# A nanobody against the MgtE intracellular domain-containing protein

The starting design was a nanobody modelled against a mostly helical surface of the magnesium transporter MgtE intracellular domain-containing protein from Rhodospirillales.

Target sequence: MAKAASKDAKSGESANSKAENDGAEDGAGEKGFDPAMATDAEVKVLQKLADRRDELNKRSRNIDLRETMLVATERRVKAKIAELKKYQTIIQGLLRKHDGQQEKKYRSLVKIYESMKPKDAARIFEQLEMEVLLNVVERMREARTGPILAKMAPIKAKTLTSALASRRNLPVLAKK

Starting nanobody: EVQLVESGGGLVQAGGSLRLSCVASGIDISDDAMAWYRQPPGNERDWVATIHGGLTFYADSVKGRFTVSRDNAKNTLYLQMNSLEPEDTATYYCWDPDNDIWGQGTLVTVSS

Predicted structure:
């Protein structure tokens, strides 16, 4: 008990051959440890404990530094995620507006073509770009599409039918 | 109030010309697909011409004689009718399918 607190000899080794200090004060411990009476082994133990304390304090400071850097990095990452989500929302809104305008335009064209004689509609279908044609036809009633296809040149009707089949590989393209 | 108003119809001799106008009020037709239809006396309404995306299309019966055009500054659709024939006699309507609006029509009579 070379460095015992100033408390007391309650332990079984509190044989009082040495540290006399059985004061009630716990923090000081039994400070009856007398450095002048300490062995070389006891001094070496105290030095090892001091060295270990210093090592642990250094590790503790290094951990605190890393934690601070991680918190700062986490805040930066969270800010970037929020910024990306903002742009995603803006882009999705613009796409919905664009899709809505396009849907209106194609439905208007469908109304016009369904009101034509099939021969006239077929002539126009042969002049349209394939992307426009596909969007119109997929919105038309099948009862209207059939007579129009029958009036188209066979090769162009085949090309249109093949392109429509390829688009049906997408979900939710079924007629409602 | 949203409406389309046709004008420019009347009586004309065969071989003559007329220019129909369709003025839009309360809506902007600048980028809309627009169409002209006609209803001959006692018959169903037939498609005549369409304008959309800078392209124009015509029924076979009027191709080469009629021209559809648009003046966006005046919010007006036009139909120039040349070499008119008695079978062109009809009430002519403009139609905006985007807004599902028809005009009230303008009568064109072509005499022999």
């Amino acid at each position: 008990m070379a460095k015992a607190a100033s408390k007391d000899a309650k332990s079984g080794e509190s044989a009082n051959s040495k540290a006399e200090n059985d004061g009630a004060e716990d923090g000081a411990g039994e400070k009856g440890f007398d450095p002048a009476m300490a062995t070389d082994a006891e001094v070496k133990v105290l030095q090892k404990l001091a060295d270990r304390r210093d090592e642990l304090n250094k590790r503790s400071r290094n951990i605190d530094l890393r934690e601070t850097m991680l918190v700062a990095t986490e805040r930066r990452v969270k800010a970037k995620i929020a910024e990306l989500k903002k742009y995603q929302t803006i882009i999705q809104g613009l796409l919905r507006k664009h899709d809505g305008q396009q849907e209106k335009k194609y439905r208007s064209l469908v109304k016009i073509y369904e009101s034509m004689k099939p021969k006239d509609a077929a002539r126009i279908f042969e002049q349209l770009e394939m992307e426009v044609l596909l969007n119109v036809v997929e919105r038309m009633r099948e009862a209207r599409t059939g007579p129009i296809l029958a009036k188209m040149a066979p090769i162009k009707a085949k090309t249109l039918t093949s392109a429509l089949a390829s688009r049906r590989n997408l979900p939710v393209l079924a007629k409602k | 109030e949203v409406q389309l108003v046709e004008s420019g119809g009347g009586l004309v001799q065969a071989g003559g010309s007329l220019r129909l106008s369709c003025v839009a009020s309360g809506i902007d037709i600048s980028d809309d697909a627009m169409a002209w239809y006609r209803q001959p006396p006692g018959n169903e309404r037939d498609w005549v011409a369409t304008i959309h995306g800078g392209l124009t299309f015509y029924a076979d019966s009027v191709k080469g004689r009629f021209t559809v055009s648009r003046d966006n500054a005046k919010n007006t659709l036009y139909l120039q009718m040349n070499s008119l024939e008695p079978e062109d006699t009809a009430t002519y309507y403009c139609w905006d399918p985007d807004n599902d609006i028809w005009g009230q029509g303008t009568l064109v009579t072509v005499s022999s």

Numbering runs sequentially along each chain rather than following an antibody scheme. All structures and outcomes here were predicted computationally, and none was tested experimentally.

Nanobody residues A35, T50, W95 and P97 gathered around target I112, while framework Y37 hydrogen-bonded to that residue's backbone and to target S115. On one side, CDR3 reached target K104, S108 and K111. On the other, framework W47 covered target M116, D120 and I124, and F57 of CDR2 lay against target I124 and Q127. Each variant was compared with the reference, meaning the best design up to that point.

## The CDR loops along the target helices

Variant 1 combined D31->F, A33->P and Y58->D, and was predicted to strengthen binding. In CDR1, A33 had only grazed target L109 and I112, whereas proline rested against K105, S108 and L109. F31 made slight contact with target K105, and position 58 in CDR2 kept its backbone hydrogen bond to target R123. Nanobody D60 lost a salt bridge to target R123 but also a close approach to the like-charged D120. The proline's fit may have helped, although no substitution was isolated. This variant became the reference.

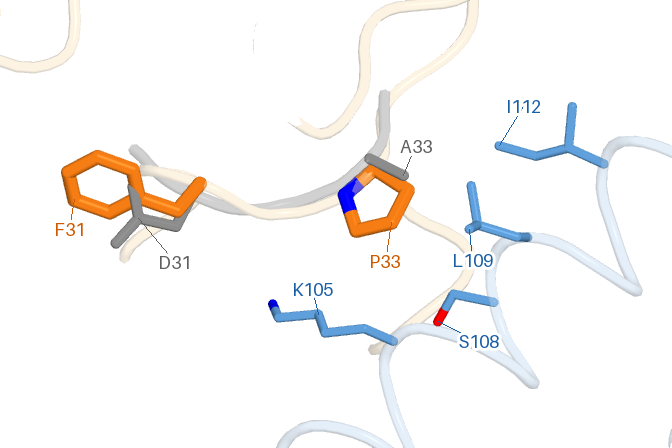
A33->P and D31->F beside target K105, S108, L109 and I112, with old side chains gray, new ones orange and target residues blue. Throughout, dashed lines are the polar contacts of just the one model drawn; only those that persist from model to model count as bonds in the text.

With D32->P and D100->Y in variant 2, the modelled interface deteriorated sharply. D32 in CDR1 had made no consistent contact, and D100 in CDR3 had only brushed target K111. The variant could not be placed reliably, so contacts did not explain the loss.

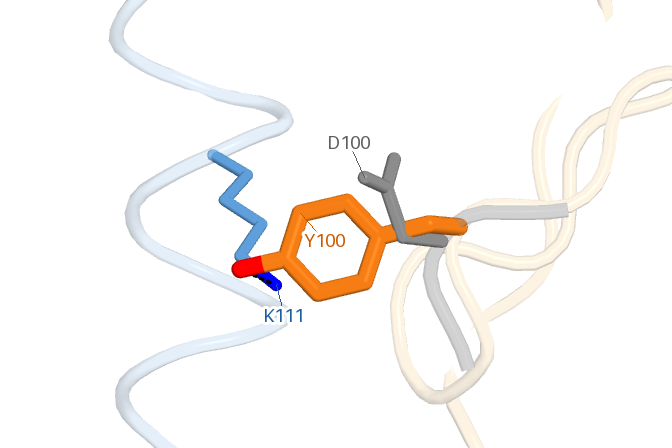
D100->Y near target K111.

Variant 3, carrying F57->N, A59->G and P97->G, was computed to be unfavorable. F57 had spanned target I124, Q127 and L128, but the smaller, polar asparagine reached only I124. G97 gave up proline's packing against target S108, K111 and I112, and its backbone hydrogen bond moved from K111 to S108. Position 59 remained marginal. Lost packing in either loop could have been responsible.

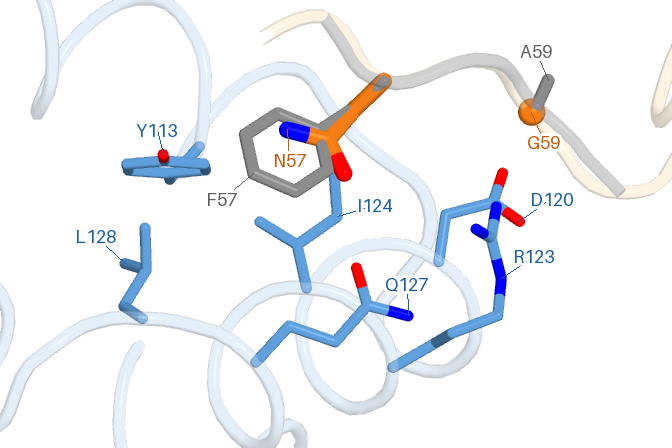
F57->N and A59->G with target D120, R123, I124, Q127 and L128.

Variant 4 introduced P33->F, M34->S and F57->L, and predicted affinity decreased greatly. F33 retained target K105 and L109 but lost S108, S34 lost methionine's faint contact with target I112, and L57 held only target I124. The hydrogen bond from nanobody H52 to target Y113 also disappeared, leaving several possible causes.

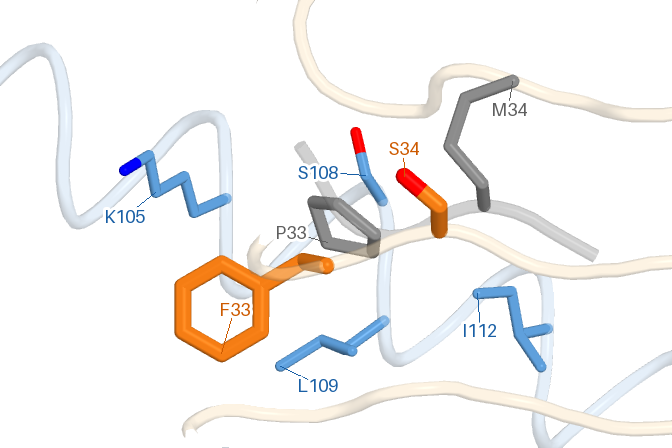
P33->F and M34->S with target K105, S108, L109 and I112.

The single substitution D32->F in variant 5 increased predicted affinity. Where aspartate had found no steady partner, phenylalanine lay against target Q101, K104 and K105. Lysine has a long hydrocarbon stem beneath its charged tip, which probably let this polar-looking patch accommodate an aromatic ring. F32 was carried forward.

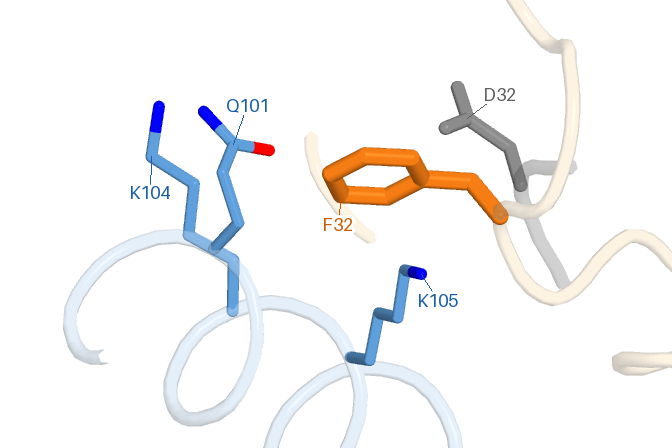
D32->F with target Q101, K104 and K105.

## CDR2 and the surface from target I112 to L128

Variant 6 paired F57->Y with D98->L and was predicted to weaken binding. Tyrosine kept target I124 and L128 but lost Q127. In CDR3, L98 still met target K104 but lacked the backbone hydrogen bond to S108. A new salt bridge between nanobody D46 and target K117 apparently did not compensate.

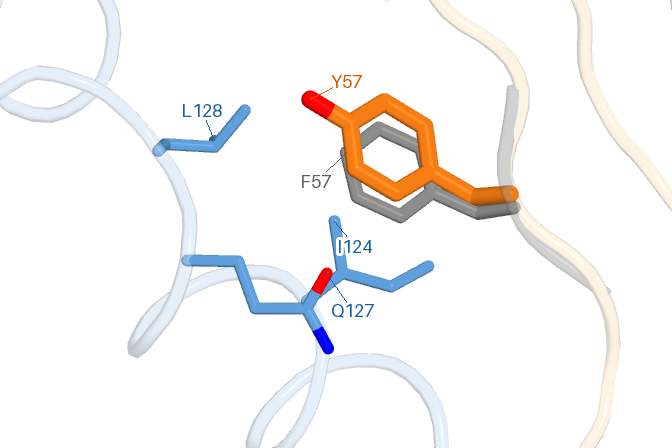
F57->Y with target I124, Q127 and L128.

For T50->S and F57->L in variant 7, the computed effect was unfavorable. Serine preserved threonine's contact with target I112, while leucine again kept I124 and lost Q127 and L128. This suggested that hydrophobicity at position 57 was insufficient without the ring's reach, though a cost from S50 could not be excluded.

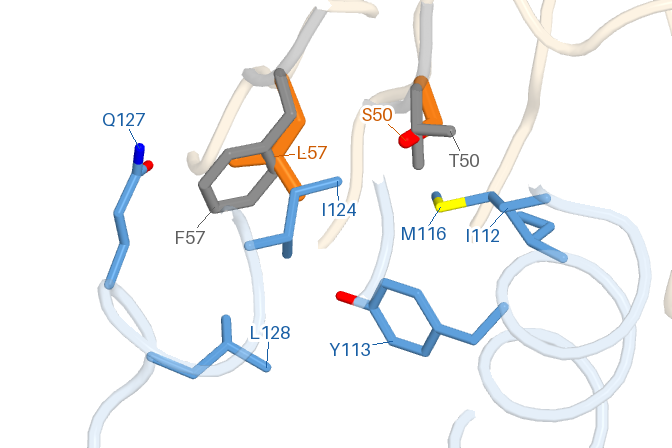
F57->L and T50->S with target I112, I124, Q127 and L128.

Variant 8 carried T50->K alone, which greatly decreased predicted affinity. Threonine had sat against target I112, and with lysine no dependable binding arrangement emerged. A long, charged side chain was probably hard to bury beside this hydrophobic residue.

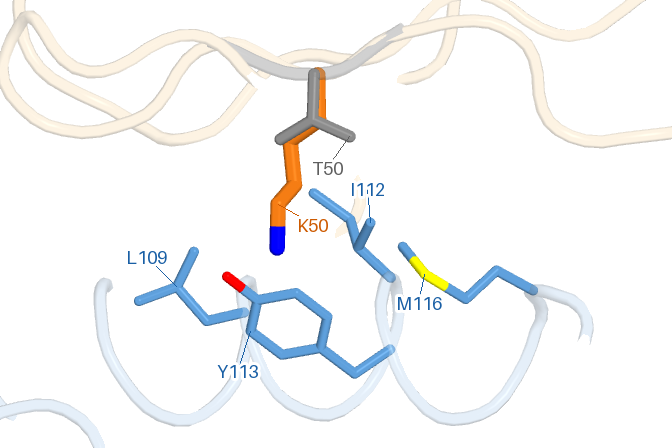
T50->K, overlaid on the earlier design's pose, with target L109, I112, Y113 and M116.

## CDR1 and target Q101 to K105

Variant 9 restored two starting residues through F32->D and D58->Y, and was predicted to weaken binding substantially. It removed the ring that had covered target Q101, K104 and K105, and its position on the target was uncertain. Variant 1 had adopted a defined pose with D32 and differed only at position 58, hinting that D58 mattered too. The backbone hydrogen bond to target R123, previously made by both aspartate and tyrosine, did not explain why.

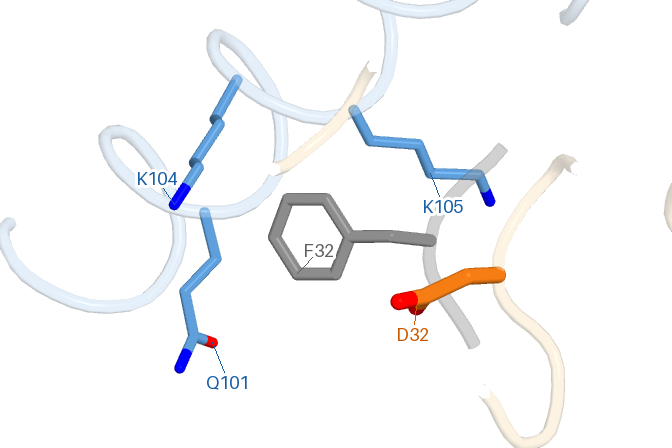
F32->D with target Q101, K104 and K105.

F32->P and A35->T together, in variant 10, were computed to be strongly unfavorable. No reliable complex was obtained. Proline may have failed to replace the ring against target Q101, K104 and K105, or the branched threonine may have crowded target I112 where alanine had fitted.

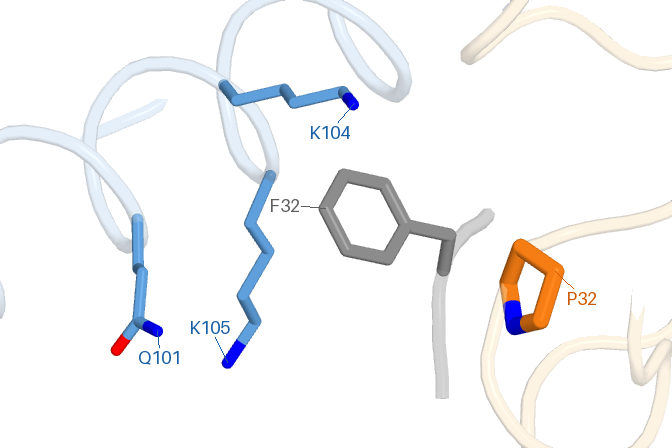
F32->P with target Q101, K104 and K105.

## CDR3 and the surroundings of target K111 and I112

Variant 11 combined T50->N, F57->I and W95->Y, and the modelled interface deteriorated markedly. W95 had covered target K111 and I112, whereas the smaller tyrosine only skimmed K111. I57 retained just target I124, and N50 still touched I112. Reduced aromatic surface was a plausible cause, but the effects could not be separated.

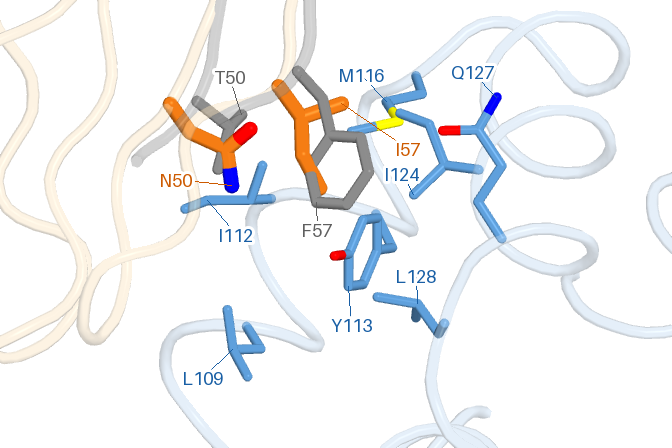
F57->I and T50->N with target I112, I124, Q127 and L128.

In variant 12, D98->N left predicted affinity essentially unchanged. Asparagine lost the packing against target K104 but kept the backbone hydrogen bond to S108, suggesting that neither that packing nor the negative charge contributed much. The reference stayed as it was.

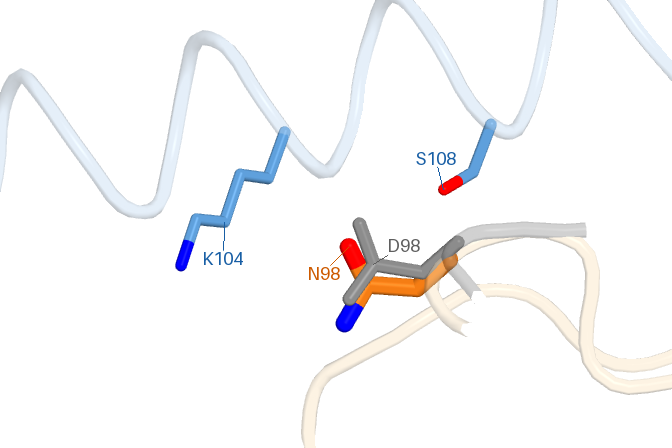
D98->N with target K104 and S108.

The substitutions F57->P, W95->S and P97->V in variant 13 decreased predicted affinity. Valine reproduced proline's contacts with target S108, K111 and I112, but S95 made no lasting contact and P57 reached only target I124. Nanobody D98 also lost its backbone bond to target S108. Extra packing by F31 and P33 in CDR1 seemingly fell short of offsetting these losses.

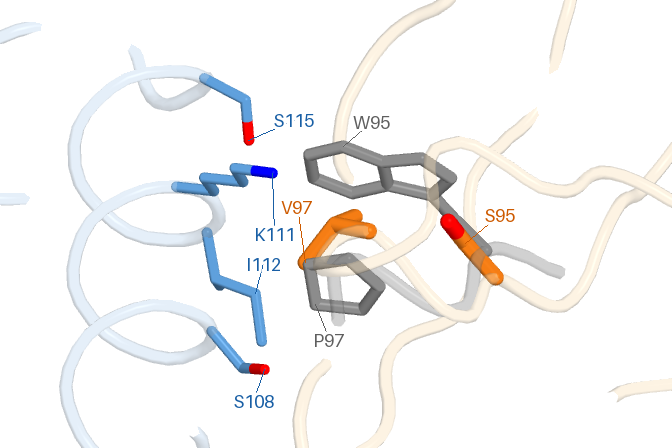
P97->V and W95->S with target S108, K111, I112 and S115.

Variant 14 joined D98->N with D100->E, and the modelled interface improved. D100 had lacked a stable contact, whereas glutamate, longer by a methylene group, lay along target K111 and formed a salt bridge with it. N98 behaved as before, and nanobody T50 lost its packing against target I112. Since D98->N alone had been neutral, the gain most likely came from glutamate's reach. Both substitutions entered the reference.

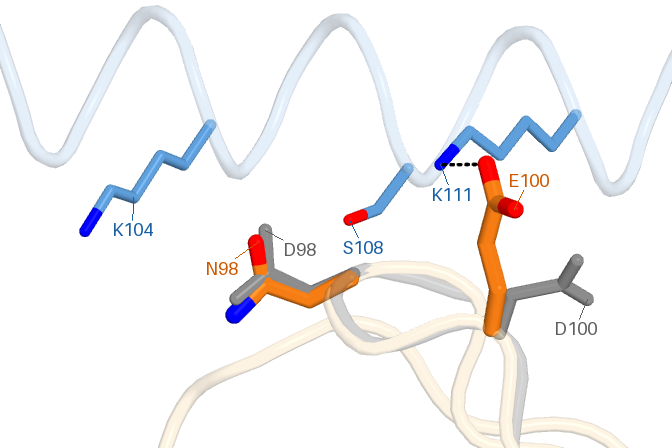
D98->N and D100->E with target K104, S108 and K111.

A35->V, in variant 15, was predicted to weaken binding. Valine touched target I112 as alanine had, but the surrounding contacts shifted. Nanobody Y37 exchanged its packing against target S115 for a hydrogen bond to that residue's backbone, and D60 lost a backbone hydrogen bond to target D120. Although F31 and P33 gained packing, the added bulk may have nudged the nanobody into a poorer fit. A35 was retained.

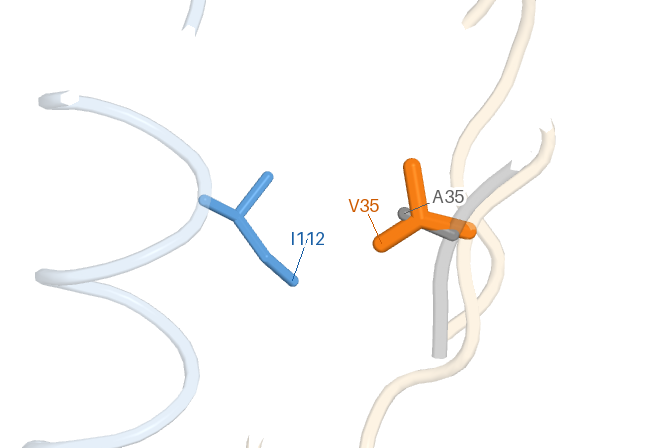
A35->V with target I112.

## The whole interface

Variant 14 was the best design overall, carrying D31->F, D32->F, A33->P, Y58->D, D98->N and D100->E. Its modelled interface was greatly improved over the start, though predicted with only moderate confidence.

Final nanobody: EVQLVESGGGLVQAGGSLRLSCVASGIDISFFPMAWYRQPPGNERDWVATIHGGLTFDADSVKGRFTVSRDNAKNTLYLQMNSLEPEDTATYYCWDPNNEIWGQGTLVTVSS

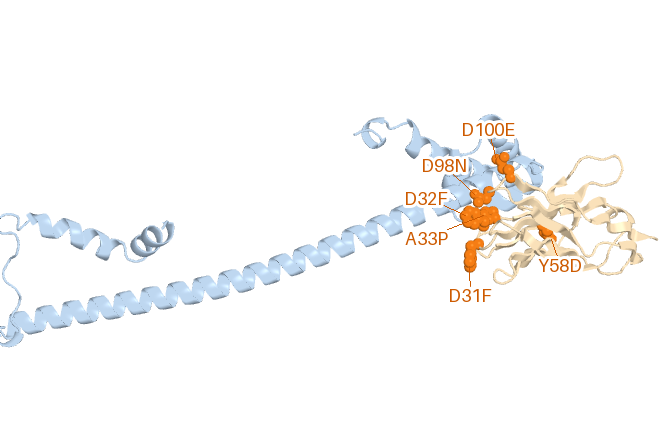
The final complex, with the target pale blue, the nanobody pale orange and side chains that differ from the start as orange spheres.

The predictions favored a binder that covered both the target's hydrophobic residues and the stems of its lysines. That meant large aromatic side chains: F32 against target Q101, K104 and K105, W95 against K111 and I112, and F57 across I124, Q127 and L128. Every replacement of F57 or W95 accompanied a predicted loss, although always alongside other substitutions. Compact prolines at nanobody positions 33 and 97 fitted the helix around target S108, while Y37, W47 and H52 supplied further contacts and were never varied.

Among polar residues, the predictions favored glutamate at position 100, long enough to pair with target K111, and tentatively aspartate at 58. Position 98 accepted aspartate or asparagine, both of which kept the backbone bond to target S108. Beside target I112, the preference was for small residues such as A35 and T50. The changes to avoid, by these predictions, were extra bulk at 35, a long charged side chain at 50, proline at 32, and smaller side chains in place of the aromatics at 32, 57 and 95.